Designing a nanobody against ADP-ribose pyrophosphatase

A loop phenylalanine marks this site on the target, ADP-ribose pyrophosphatase, forming a hydrophobic patch with a nearby tyrosine, leucine and valine. All structures and outcomes here are model predictions, so experiments might show something different.

Target sequence: MTLRIKPRAASSAIVRNGDRLLLVRRINPPSKDMFAFPGGRAEEGETPDETALRELHEETGIIARRPQLFATYDLPTRDAKGVLTSHYFLSVFTVETDADPLVTVGDDAADAGWYTLAEIRLLPAPESVVECAERLLA

Starting nanobody: QVQLVQSGGGLVQAGGSLRLSCAASVRNFSYYVMGWYRQAPGKQRELVADILNETHTNYADSGKGRFTISRDNAKNTVYLQMNRLKPEDTAVYYCHAANLFIDLPAAWGQGTQVTVSS

Predicted structure:
């Protein structure tokens, strides 16, 4: 038994260009063809904002600036006996880019695109993504 | 916090049907992609199906056309209906929850044995 699973940091980035937000589509299972914001786990020594900017760049090629904290989520995960098996603290940032940033998808694990609120409501995206889009674009 | 408790499973003859259930202890169940994996003896754990909502599901080829994943967000529960079962479907079946904001580690249910006799 361990009492010492430390929260691990993760971040995601919301990029807005006009009336559109950047989403990535998962190309492979699990969650194939489902959409989310770019993001990932912090590397050792990264602050949450550094993680958001790095993951955005790795997944999409976009270099962004001025991350602003938008939301946080505390994500403990437990087994069937209630024992903590992992713990993430997720920080979600809005970021700024130059107009019409060039998207270069990193590899064959994901695809990226720009979507309006109307489109996002119809995409296979989790309700948390749709709710963020409504707060930002509605 | 995500905690997954499974029910269902058991022994069934080839051609039969079973329904697996998995109840989640979580505040925002609709934020999660829910899924079922299986692991047969000597094999790696493999995806069977996952579901975001009623219109967005994925199925592995091995169960496509025979298995149906569904979810009831009011009850925080995901189901796997398995029809026309074959001996090759014998495995421990695991419920899975994933949060798509980022590629976060999943929550797993405790597993349930499904055994299909010929």
């Amino acid at each position: 038994m361990t009492l010492r699973i430390k929260p691990r940091a993760a971040s995601s980035a919301i990029v807005r260009n006009g009336d559109r937000l950047l989403l990535v589509r998962r190309i492979n299972p699990p969650s194939k063809d489902m959409f989310a914001f770019p993001g990932g786990r912090a590397e050792e020594g990264e602050t949450p904002d550094e993680t958001a900017l790095r993951e955005l760049h790795e997944e999409t090629g976009i270099i962004a600036r001025r991350p602003q904290l938008f939301a946080t989520y505390d994500l403990p995960t437990r087994d069937a006996k209630g024992v903590l098996t992992s713990h993430y603290f997720l920080s979600v940032f809005t970021v700024e880019t130059d107009a019409d940033p060039l998207v270069t998808v990193g590899d064959d694990a994901a695809d990226a695109g720009w979507y309006t609120l109307a489109e996002i409501r119809l995409l296979p995206a989790p309700e948390s993504v749709v709710e963020c889009a409504e707060r930002l674009l509605a | 916090q995500v905690q997954l408790v499974q029910s269902g499973g058991g022994l069934v003859q080839a051609g039969g049907s079973l329904r697996l259930s998995c109840a989640a202890s979580v505040r925002n169940f609709s934020y999660y992609v829910m899924g079922w994996y299986r692991q047969a003896p000597g094999k790696q754990r493999e995806l069977v199906a996952d579901i975001l909502n009623e219109t967005h599901t994925n199925y592995a080829d091995s169960g496509k056309g025979r298995f149906t994943i569904s979810r009831d967000n009011a009850k925080n529960t995901v189901y796997l209906q398995m029809n026309r079962l074959k001996p090759e479907d014998t495995a421990v079946y695991y419920c899975h929850a994933a949060n798509l904001f980022i590629d976060l580690p999943a929550a797993w249910g405790q597993g349930t044995q499904v055994t299909v006799s010929s």

Numbering is sequential along each chain, not by an antibody scheme. Each step mutates the best binder so far, called the parent sequence, in its binding loops, CDR1 to CDR3.

Step 1. What does I102G+D103Y do in CDR3?

Result: It comes out far behind in the prediction. In the parent, Ile102 lies against target Ala10, Gly39, Gly40 and Leu90, while binder Asp103 forms a salt bridge with target Arg26. The variant cannot be placed reliably, so its contacts are unknown, and neither mutation can be blamed alone.

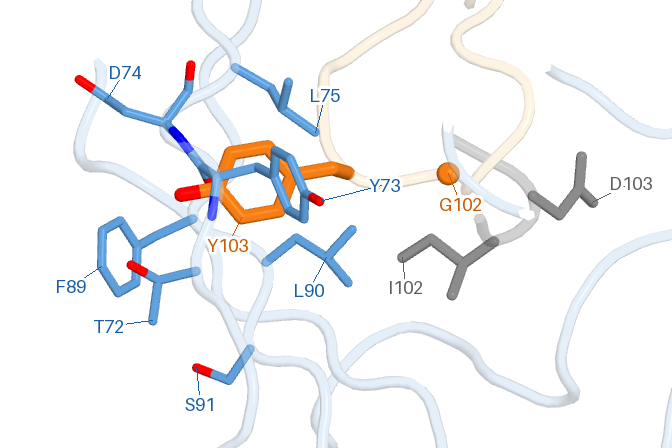
I102G+D103Y is overlaid on the parent pose near target Tyr73, Leu75 and Leu90, with old side chains gray, new ones orange and target residues blue. Only one of the repeated predictions is pictured each time, with dashes for its possible hydrogen bonds; the discussion ignores those that don't recur across predictions.

Step 2. How does D103Y+A106L, also in CDR3, fare?

Result: The modelled interface improves greatly, and both mutations enter the parent sequence. Binder Tyr103 trades the salt bridge for packing against target Ser31, Met34, Phe35, Ala36 and Pro126, plus a hydrogen bond to the Phe35 backbone. Where alanine only grazed target Thr77, binder Leu106 meets target Leu75 and Tyr88, and its backbone bonds to Thr77 and Ser86. Extra nonpolar burial probably outweighs the contacts lost by binder Ile102 and Pro105, though the credit cannot be divided.

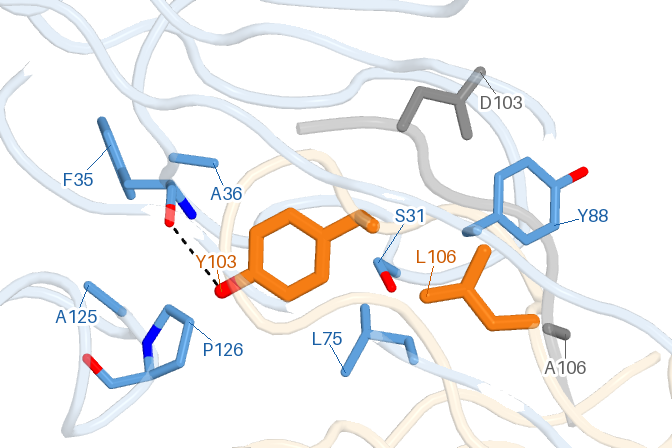
D103Y+A106L is shown near target Phe35, Leu75 and Tyr88, with the old binder overlaid on the new pose.

Step 3. What follows from Y31H in CDR1?

Result: Predicted affinity is much lower. The parent's Tyr31 rests on target helix residues Glu127, Ser128 and Glu131 and hydrogen-bonds to Glu131. The shorter histidine may reach that carboxylate poorly, but with no trustworthy pose for the variant, the size of the loss is unexplained.

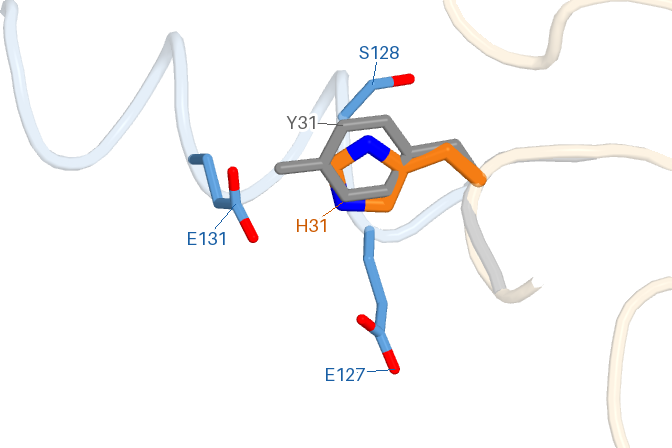
Y31H is overlaid on the parent pose beside target Glu127, Ser128 and Glu131.

Step 4. What is the effect of S30I+N58R, spanning CDR1 and CDR2?

Result: This pair falls far behind in the prediction. Binder Ser30 had hydrogen-bonded to target Glu127, and binder Asn58 to the backbone of target Lys32. Isoleucine has no hydroxyl and arginine is much longer than asparagine, so either could disrupt a bond, but no dependable pose shows which.

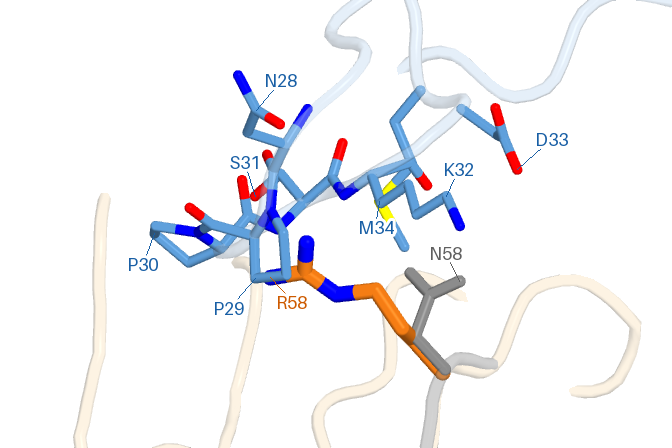
N58R is overlaid on the parent pose near target Ser31, Lys32 and Asp33.

Step 5. How does N58Q in CDR2 compare with the parent sequence?

Result: The modelled interface deteriorates sharply. Glutamine, one methylene longer, keeps the hydrogen bond to the backbone of target Lys32. Elsewhere, binder His96 gains target Pro30 and binder Gln3 loses its packing against target Asp79. These small shifts do not explain so large a loss.

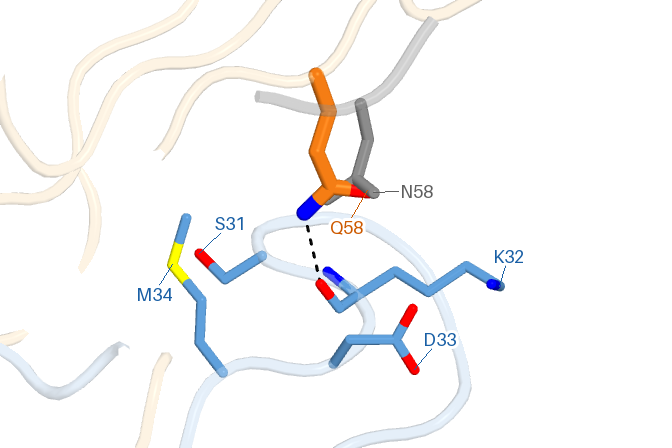
N58Q appears beside target Ser31, Lys32, Asp33 and Met34.

Step 6. What happens with V33I+L104T, in CDR1 and CDR3?

Result: Predicted affinity is far lower. In the parent, Val33 touches target Met34, and binder Leu104 leans on target Arg41. Added bulk at 33 or lost nonpolar surface at 104 might be responsible, but the variant has no reliable placement to inspect.

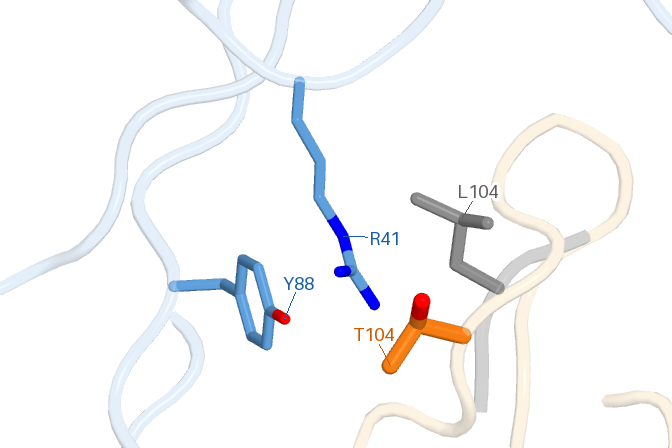
L104T is overlaid on the parent pose near target Arg41 and Tyr88.

Step 7. Where does Y31G+F101P, in the same two loops, leave the design?

Result: It comes out behind in the prediction. Binder Gly31 replaces the tyrosine's helix contacts with a bond between its backbone and that of target Glu127. Binder Phe101 had filled the hydrophobic patch of target Phe37, Tyr73, Leu90, Val92, Ser128 and Cys132. Proline makes a backbone bond with Phe37 but no longer reaches Val92 or Ser128. New contacts elsewhere apparently fail to offset the smaller side chains.

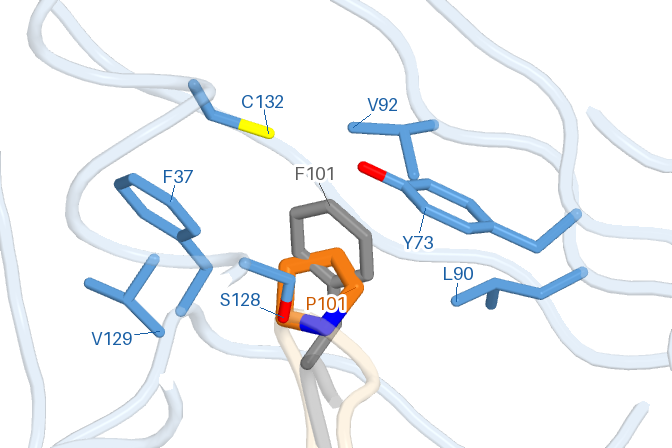
F101P is shown among target Phe37, Tyr73, Leu90 and Cys132.

Step 8. What does Y103G do in CDR3?

Result: The modelled interface deteriorates greatly. The tyrosine's packing around target Met34 and Pro126 and its bond to Phe35 disappear, leaving glycine scarcely touching target Arg26. Binder Ile102 also loses target Gly39 and Gly40. This single mutation suggests that the ring both covers the target and steadies the loop.

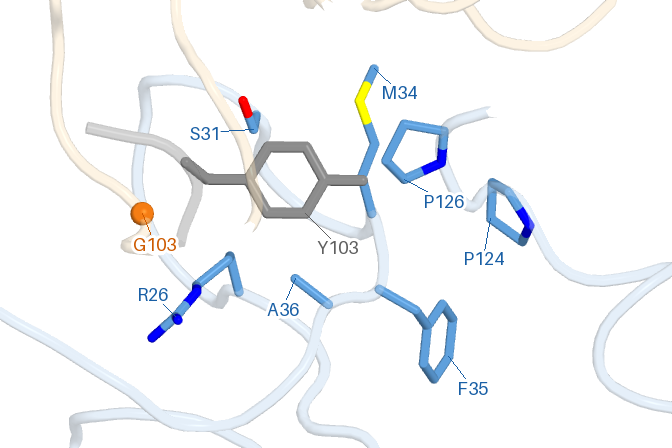
Y103G is shown with target Arg26, Met34, Phe35 and Pro126.

Step 9. How does Y31D+L100I, in CDR1 and CDR3, turn out?

Result: The prediction puts it far behind. In this parent, Leu100 touches target Tyr73 and bonds through its backbone to target Ser128, while binder Tyr31 sits by target Glu127 and Glu131. Those glutamates could repel an aspartate, and isoleucine's branching could strain the loop. Both ideas remain conjecture, since the variant's pose is uncertain.

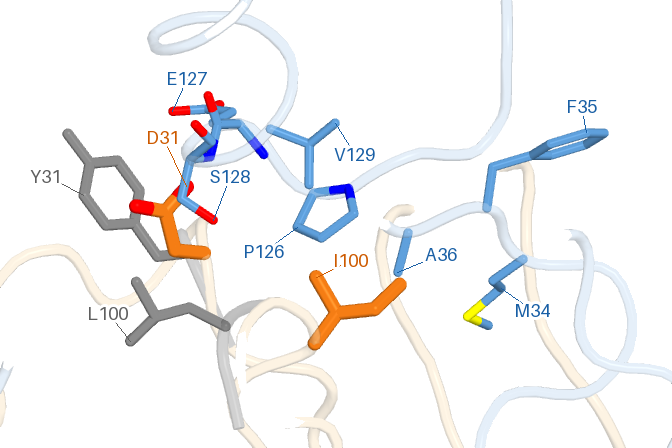
Y31D+L100I is overlaid on the parent pose near target Met34, Pro126 and Glu127.

Step 10. What comes of N99L in CDR3?

Result: Predicted affinity is higher, and Leu99 joins the parent sequence. The asparagine only brushed target Leu75, and leucine brushes both Leu75 and Leu90. Binder Phe101 and Ile102 gain target Ser12 and binder Val5 gains target Ala80, although Phe101 loses target Tyr73. With so little direct contact, the benefit may come from reseating the loop.

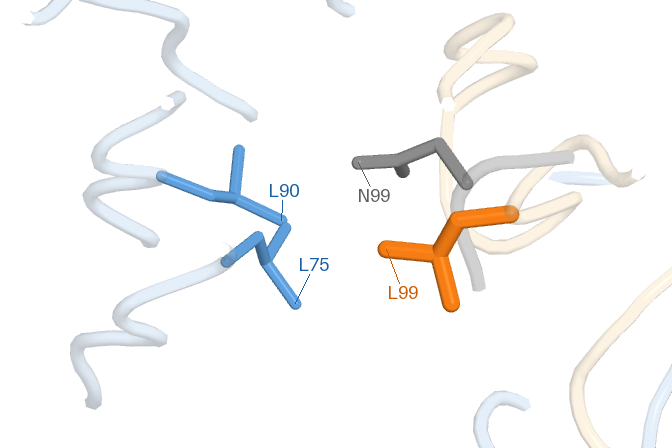
N99L appears near target Leu75 and Leu90.

Step 11. What about L100V, one residue along?

Result: The modelled interface deteriorates badly. Binder Leu100 now spans target Ser31, Met34, Ala36 and Pro126, whereas valine reaches only Pro126. Binder Phe101 also loses its backbone bond with target Phe37. Valine is nonpolar too, but seems too short to bridge this surface.

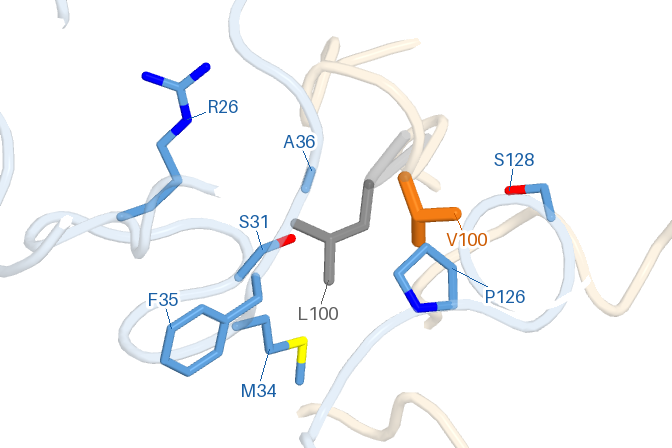
L100V is shown with target Ser31, Met34, Ala36 and Pro126.

Step 12. How does the design respond to F101M+I102G in CDR3?

Result: It comes out ahead in the prediction, and both mutations are carried forward. Binder Met101 keeps most of the phenylalanine's partners and adds target Tyr73 and Val129, giving up Ser12 and the backbone bond to Phe37. Binder Gly102 exchanges isoleucine's packing on target Ser12, Gly39, Gly40 and Leu90 for a backbone hydrogen bond to Ser12. Flexible methionine may follow the patch more closely while glycine lets the loop adjust. Gly102 and Tyr103, unfavorable together in step 1, now coexist, so their effect appears to depend on their neighbors.

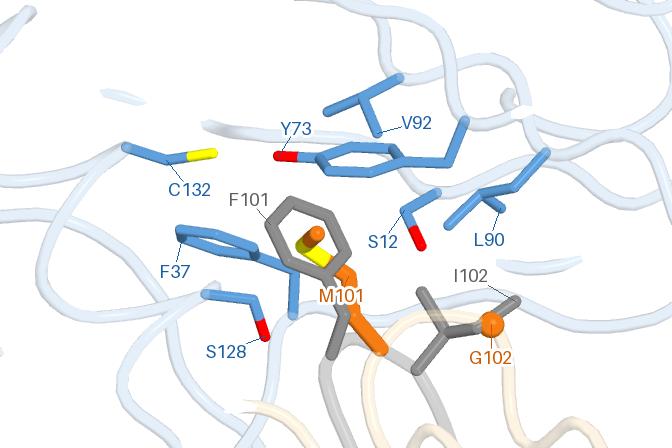
F101M+I102G is shown among target Ser12, Phe37, Tyr73 and Leu90.

Step 13. What does M101I+P105K change in CDR3?

Result: Predicted affinity is lower. Binder Ile101 keeps target Tyr73, Leu90, Val92 and Ser128 but loses Phe37, Val129 and Cys132. Binder Lys105 touches target Pro30, where proline had skimmed target Tyr88. The shorter, branched isoleucine probably covers the patch less fully, though losing proline's rigidity may also matter.

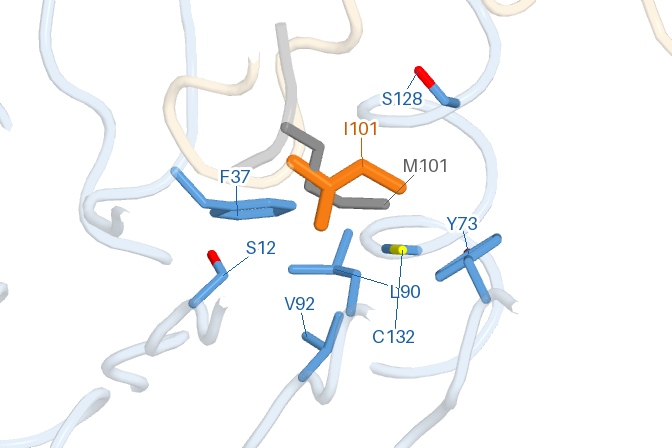
M101I is shown among target Phe37, Tyr73, Val92 and Cys132.

Step 14. How does Y103L+L104Q fare in the same loop?

Result: It lands far behind in the prediction. In the current parent, Tyr103 has shifted onto target Gly39, and binder Leu104 lies against target Ala10 and Tyr88. In the variant, Leu103 takes over target Ala10 and Tyr88 and adds Arg41, while binder Gln104 hydrogen-bonds to target Ser31. This exchange of partners suggests an unfavorable loop rearrangement, which either mutation could cause.

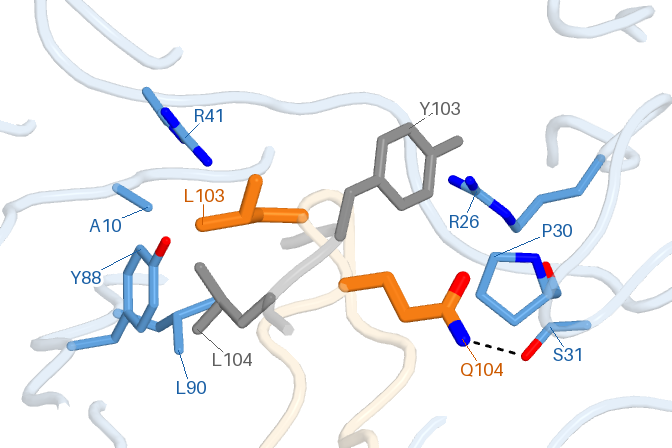
Y103L+L104Q appears with target Ala10, Ser31, Arg41 and Tyr88.

Step 15. What is the effect of Y103D+L106D in CDR3?

Result: The modelled interface deteriorates. Binder Asp103 leaves target Gly39 for a salt bridge with target Arg41. Binder Asp106 hardly meets the target, losing leucine's packing on Leu75 and Tyr88 and its backbone bonds to Thr77 and Ser86. The new ion pair seemingly cannot repay those losses.

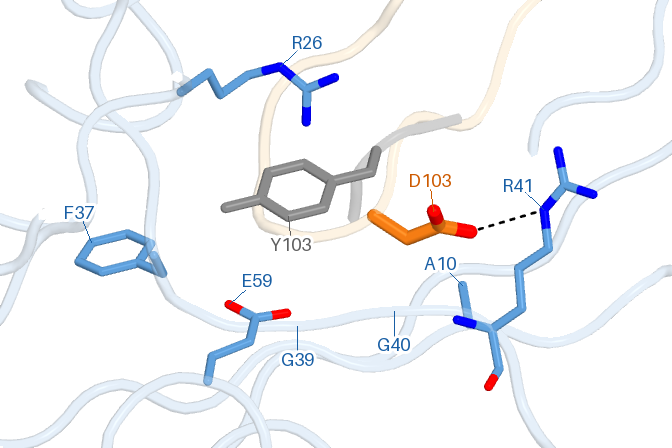
Y103D is shown near target Arg26, Gly39 and Arg41.

The best design overall comes from step 12. It carries N99L+F101M+I102G+D103Y+A106L, has a confidently modelled interface and comes out far ahead of the start in the prediction.

Final sequence: QVQLVQSGGGLVQAGGSLRLSCAASVRNFSYYVMGWYRQAPGKQRELVADILNETHTNYADSGKGRFTISRDNAKNTVYLQMNRLKPEDTAVYYCHAALLMGYLPLAWGQGTQVTVSS

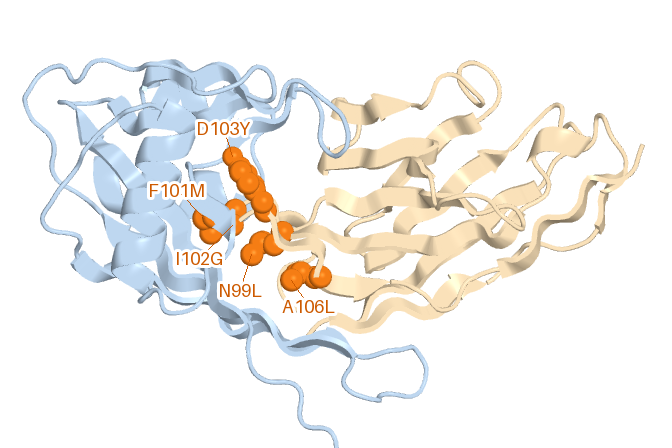
The whole final complex shows the target in pale blue and the binder in pale orange, with side chains that differ from the start as orange spheres.

The predictions favor a largely nonpolar CDR3. Binder position 101 does best with a long, flexible hydrophobic side chain against target Phe37, here methionine paired with glycine at 102. Leucine is preferred at 99, at 100 to span target Met34 and Pro126, and at 106 to cover target Leu75 and Tyr88. Tyrosine at 103 and leucine at 104 complete the loop, although 102, 104 and 106 are never varied alone.

Outside CDR3, the predictions favor keeping binder Tyr31 against the target's acidic helix and binder Asn58 at the backbone of target Lys32. The binder's N-terminus and Leu52 also make contacts but go untested. The changes to avoid are shorter, branched side chains at 100 or 101, loss of either Tyr31 or Tyr103, longer side chains at 58, and acidic replacements for the packing residues at 103 and 106.